Antibody changes at the surface of ribosomal protein mL67

The target is large ribosomal subunit protein mL67 (mhr1) of Schizosaccharomyces pombe: MLEKNKYLYIFRHIQTNQVLLSQGNVLKKTALFQLPYPLQKPVAPNGMRPAKLRKDHWVPLLKVEFPNESMFQSVFMQLLNYRKYRSVQPLTSDLLKLPIPVRRRKIMRQEVPNTIADLADILNKEKFPENSVRLQLSDKSDSEYADWPPSVQIDSEEIKLSRGFREKTTVDEAR

The starting binder is an antibody Fv: VH: QVTLKESGPTLVKPTQTLTLTCTFSGFSLSKYGVGVAWIRQPPGKALEWLAHIDWDDDKRYYPALKNRLTITKDTSKNQVVLTMTNMDPVDTATYYCARIRYYDSSGYFDYWGQGTLVTVSS VL: EIVLTQSPDFQSVTPKEKVTITCRASQSIGSYIHWYQQKPDQYPKLLIKYASQSFSGVPSRFSGSGSGTDFTLTINSLEAEDAATYYCQQYDSLPLTFGQGTKVEIK

The site is largely helical, with a loop at target Gln89 to Thr92 and an acidic patch around target Tyr145. HC and LC mark the binder's heavy and light chains, and each chain is numbered sequentially. Every structure and outcome here comes from a model's prediction, and none from an experiment. Each mutant is compared with the template, the best design up to that point.

1. Q: What happens with valine in place of HC Ile100, a CDR-H3 residue with no lasting target contact? A: The change is expected to help, and this mutant becomes the template. Valine also stays clear of the target, but HC Arg101 gains a hydrogen bond to the backbone of target Pro113, while HC Asp104 loses its bonds to target Arg86 and Asn114. The smaller side chain may let the loop settle differently.

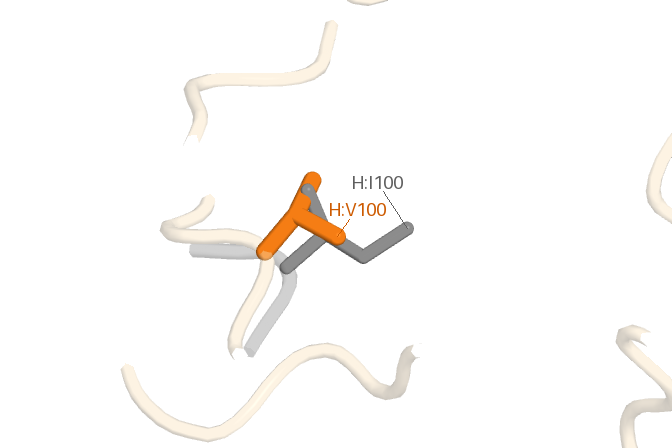
Valine (orange) in place of HC Ile100 (gray), with no target residue, otherwise blue, near enough to draw. Dashes in these pictures mark polar contacts in a single prediction; a bond that most other predictions lack is treated as absent in the text.

2. Q: What about threonine in place of HC Lys31, isoleucine in place of HC Val100 and tryptophan in place of HC Tyr103? The lysine pairs with target Asp139 and Asp142, the valine has no steady partner, and the tyrosine hydrogen-bonds to target Arg86 and Asp118. A: This mutant probably scores below the template, which stays. In a shifted pose, threonine bonds to target Glu144, and tryptophan keeps the bond to target Asp118 but only rests against Arg86. Losing the tyrosine hydroxyl may matter, though that change is not tested alone.

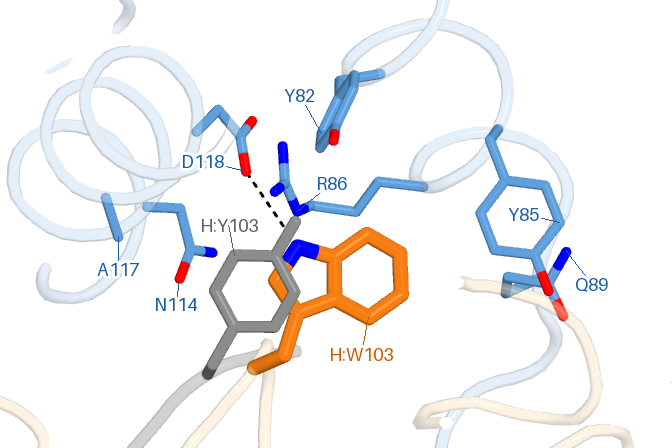
Tryptophan in place of HC Tyr103, with target residues including Tyr85, Arg86 and Asp118.

3. Q: How does threonine in place of HC Lys31 fare alone, given the lysine's salt bridges and its contact with target Tyr145? A: It scores above the template and is carried forward. Threonine lies against target Glu144, the pose shifts, and HC Arg99 and Arg101 form salt bridges with target Asp147. These pairings may more than repay those given up.

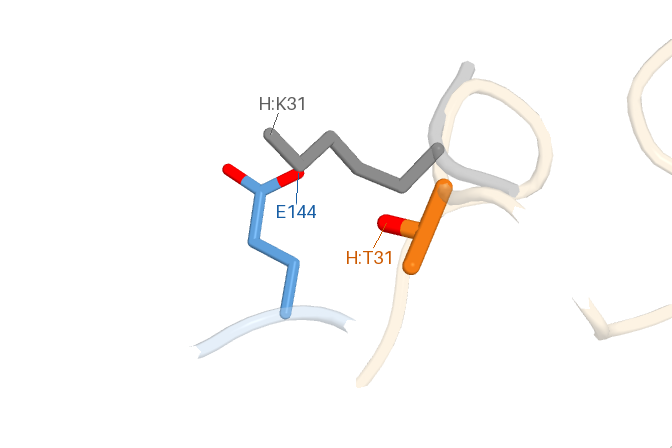
Threonine in place of HC Lys31 beside target Glu144, with the old binder laid onto the new pose.

4. Q: What comes of tyrosine in place of HC Asp54 and isoleucine in place of HC Val100, where neither old residue steadily touches the target? A: The mutant scores about level with the template, which is kept. Neither new residue engages the target. HC Tyr102 gains a hydrogen bond to target Gln110 and LC Asp92 loses one to target Asp94, so gains and losses may cancel.

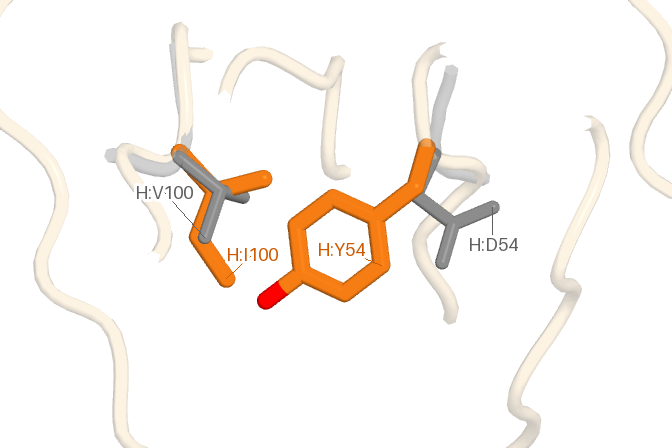
Tyrosine in place of HC Asp54 and isoleucine in place of HC Val100, with no target residue in range.

5. Q: What about tyrosine in place of HC Ser105 and histidine in place of LC Asp92? The serine hydrogen-bonds to target Gln110, and the aspartate to target Ser93 and Asp94. A: Together they are expected to hurt, and both are dropped. Tyrosine lies against target Leu95, Ile107 and Gln110, while histidine meets target Pro90, Leu91 and Ser93. Elsewhere, contacts with target Glu144, Tyr145 and Asp147 are lost, so making room for the rings may pull the binder off the acidic patch.

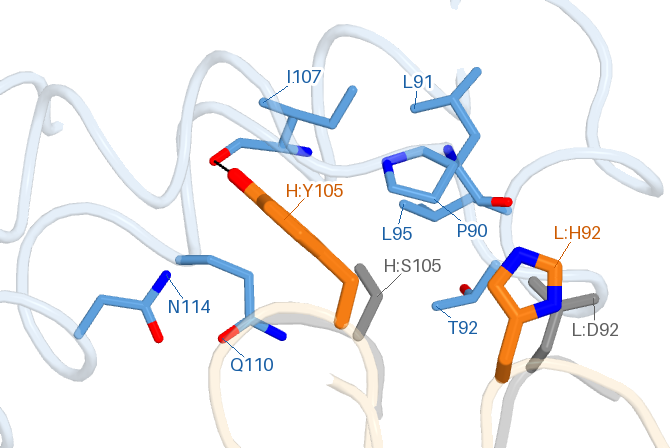
Histidine in place of LC Asp92 and tyrosine in place of HC Ser105, with target residues including Pro90, Leu91, Leu95 and Gln110.

6. Q: What follows from leucine in place of LC Tyr32 and methionine in place of LC Tyr50? The first tyrosine covers target Pro90 to Thr92 and bonds to the Pro90 backbone, and the second has a backbone hydrogen bond with target Tyr85. A: The mutant scores far below the template and is discarded. The binder cannot be placed reliably, so its new contacts are unknown. Flexible, nonpolar side chains may be poor substitutes for one or both tyrosines.

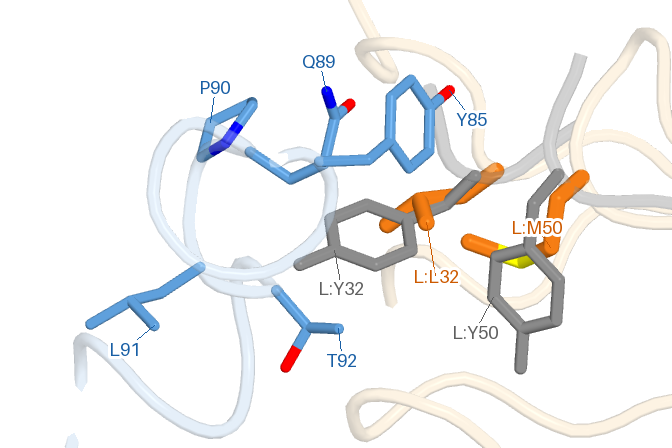
Leucine in place of LC Tyr32 and methionine in place of LC Tyr50, with target Tyr85 and Gln89 to Thr92.

7. Q: How does the binder fare with isoleucine in place of HC Val100 and tyrosine in place of LC Phe55, positions lacking steady target contacts? A: The pair is expected to help slightly, and both enter the template. Neither new residue holds on to the target, so the contacts leave the gain unexplained.

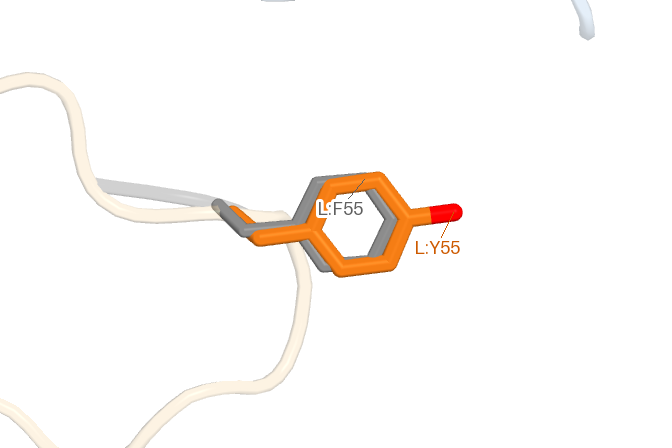
Tyrosine in place of LC Phe55, with no target residue close enough to show.

8. Q: What about tryptophan in place of HC Tyr102 and phenylalanine in place of LC Tyr55, when neither tyrosine has a regular target partner? A: The result scores slightly below the template, which stands. Tryptophan finds no partner, and phenylalanine only grazes target Asp147. The salt bridge from HC Arg101 to that aspartate disappears, a possible cost that cannot be assigned to either change.

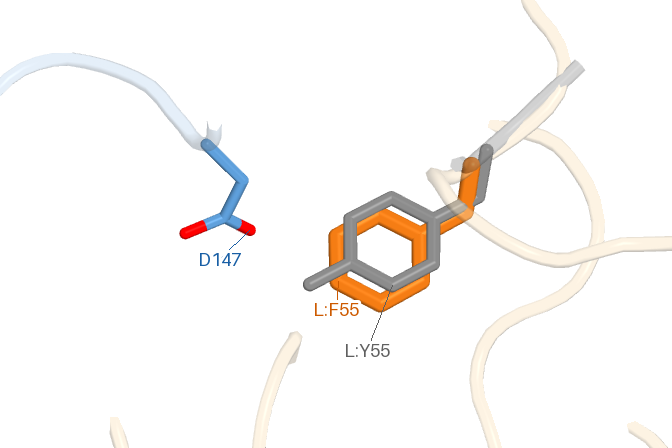
Phenylalanine in place of LC Tyr55 near target Asp147, with the old binder laid onto the new pose.

9. Q: What happens with lysine in place of HC Thr31, lysine in place of LC Gln53 and phenylalanine in place of LC Tyr55? The threonine rests on target Glu144, the glutamine brushes target Tyr82, Tyr85 and Lys125, and the tyrosine has no steady contact. A: This combination is expected to hurt and is not kept. HC Lys31 regains target Asp139 and Asp142, while neither new LC residue engages. The pose shifts and the arginine bridges to target Asp147 break, mirroring mutant 3 and suggesting that HC position 31 steers the pose.

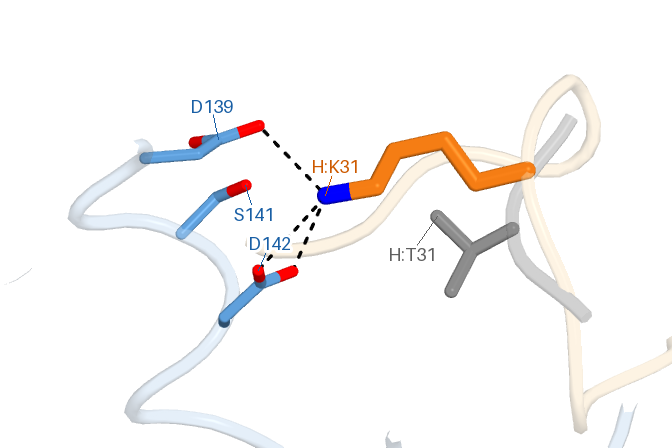
Lysine in place of HC Thr31 near target Asp139, Ser141 and Asp142, with the old binder laid onto the new pose.

10. Q: And phenylalanine in place of both HC Tyr102 and LC Tyr55, neither in lasting contact with the target? A: It scores below the template, so both tyrosines stay. The phenylalanines make no steady contact either, and LC Ser56 loses its hydrogen bond to the backbone of target Asn124. One or both hydroxyls may help position the loops.

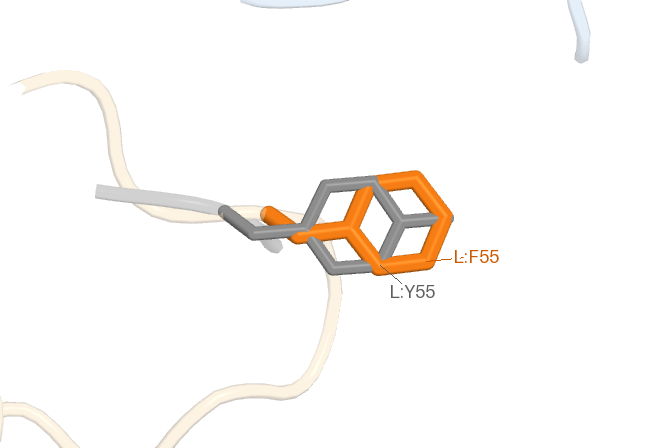
Phenylalanine in place of LC Tyr55, with no target residue near enough to appear.

11. Q: What about tryptophan in place of HC Tyr32 and glutamine in place of LC Asp92? The tyrosine sits against target Pro113 and Tyr145, and the aspartate bonds to target Ser93 and Asp94. A: This mutant scores above the template and replaces it. Tryptophan keeps those partners and adds target Gln110, while glutamine bonds to the backbones of target Leu91 and Ser93. HC Arg60 gains a salt bridge with target Asp94, although the bridges to target Asp147 go. A broader ring, less negative charge near target Asp94, or both could account for the gain.

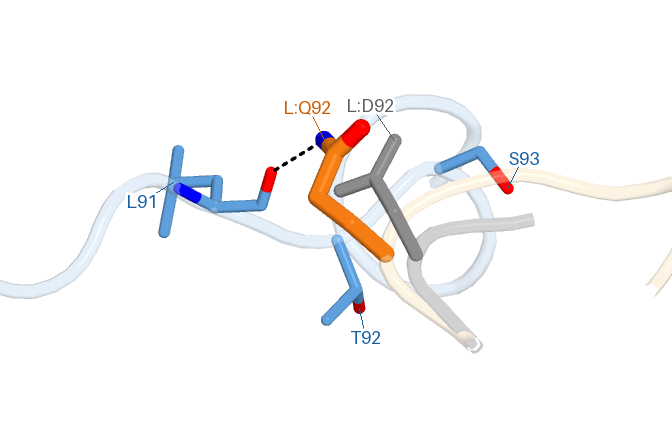
Glutamine in place of LC Asp92, with target Leu91, Thr92 and Ser93.

12. Q: What comes of arginine in place of LC Tyr50, which leans on target Tyr85 and Arg86, and glutamine in place of LC Ser93, which skims target Ser93? A: They are expected to hurt slightly, and the template is unchanged. Arginine makes only glancing contact with target Tyr85, Arg86 and Gln89, and glutamine remains peripheral. Trading a snug ring for a positive charge near target Arg86 is a plausible cause.

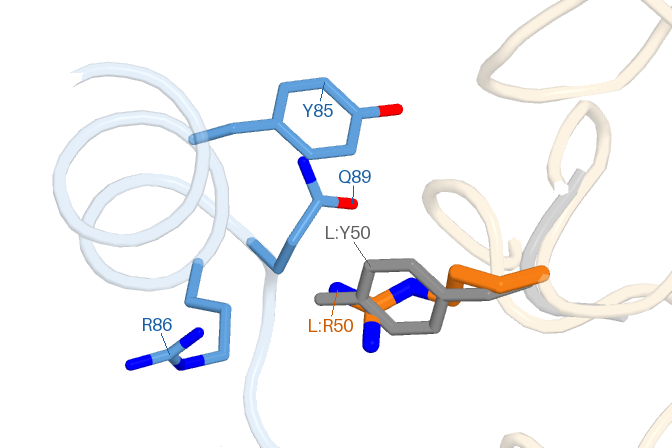
Arginine in place of LC Tyr50, with target Tyr85, Arg86 and Gln89.

13. Q: What follows from phenylalanine in place of LC Tyr55 and aspartate in place of LC Gln92? The tyrosine just reaches target Asp147, and the glutamine bonds to target Leu91 and Ser93. A: The mutant scores far below the template and is set aside. Phenylalanine still grazes target Asp147, while aspartate keeps the backbone bond to target Ser93 but loses Leu91. Unlike an amide, a carboxylate cannot donate a hydrogen bond to a backbone carbonyl. That may contribute, though the contacts hardly explain so large a drop.

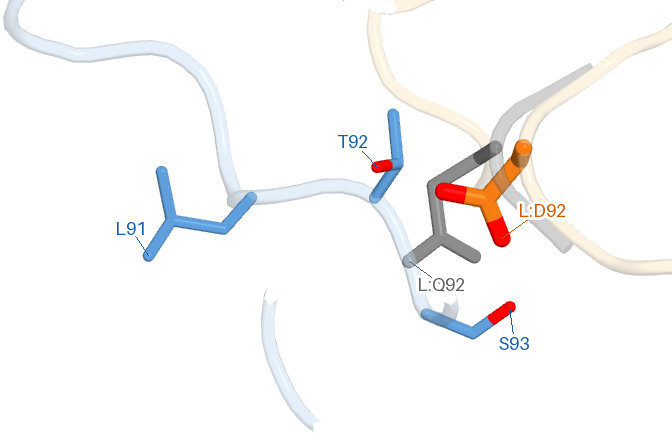
Aspartate in place of LC Gln92, with target Leu91, Thr92 and Ser93.

14. Q: What happens with lysine in place of LC Ile29, which lightly touches target Pro90? A: The change is expected to hurt, so isoleucine stays. Lysine's contact is just as faint, while HC Trp32 leaves target Tyr145 and HC Tyr103 loses its bond to target Arg86. This position usually tucks inward to support CDR-L1, so a charge may unsettle the loop and the wider fit.

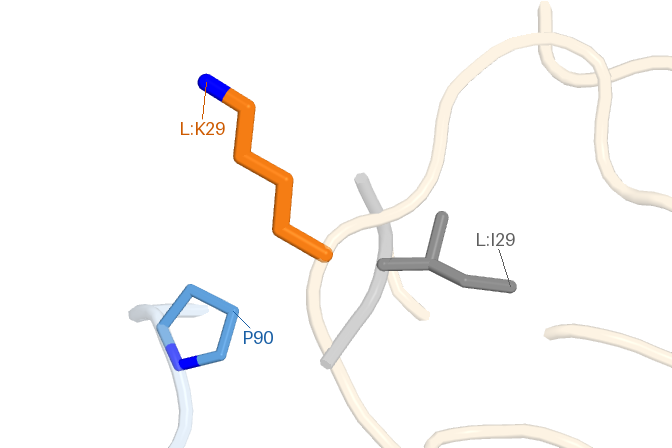
Lysine in place of LC Ile29, beside target Pro90.

The best design overall is mutant 11, which scores far above the start: VH: QVTLKESGPTLVKPTQTLTLTCTFSGFSLSTWGVGVAWIRQPPGKALEWLAHIDWDDDKRYYPALKNRLTITKDTSKNQVVLTMTNMDPVDTATYYCARIRYYDSSGYFDYWGQGTLVTVSS VL: EIVLTQSPDFQSVTPKEKVTITCRASQSIGSYIHWYQQKPDQYPKLLIKYASQSYSGVPSRFSGSGSGTDFTLTINSLEAEDAATYYCQQYQSLPLTFGQGTKVEIK

It carries threonine in place of HC Lys31, tryptophan in place of HC Tyr32, tyrosine in place of LC Phe55 and glutamine in place of LC Asp92.

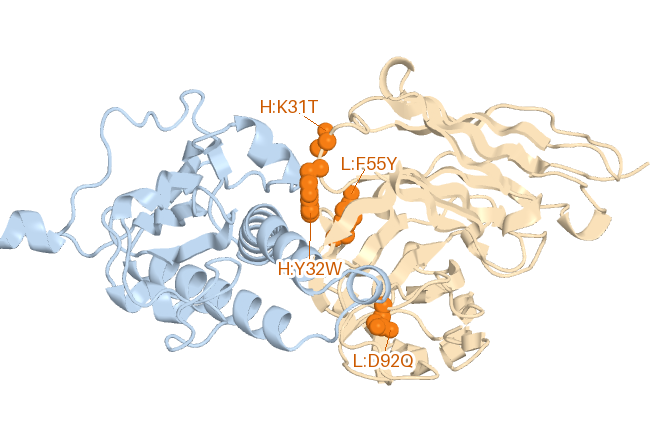
The final complex, with the target pale blue, the binder pale orange and side chains that differ from the start as orange spheres.

So what does this target want from a binder? The predictions favor aromatic rings supported by hydrogen bonds: HC Tyr103 at target Arg86 and Asp118, HC Trp32 over target Pro113 and Tyr145, LC Tyr32 along the target's Pro90 loop, and LC Tyr50 against target Tyr85 and Arg86. Small, polar HC Ser105 bonds to target Gln110, while HC Asp56 and Arg60 pair with target Lys106 and Asp94, respectively.

They also favor threonine over lysine at HC 31, even at the cost of salt bridges. Tryptophan at HC 32, a neutral amide at LC 92 and tyrosine at LC 55 are supported only in combination with other changes. At HC 100, valine is expected to help on its own, yet the best design has isoleucine. The predictions argue against removing LC Tyr32 and Tyr50 together, putting rings at both HC 105 and LC 92, pairing LC Phe55 with Asp92, or placing lysine at LC 29.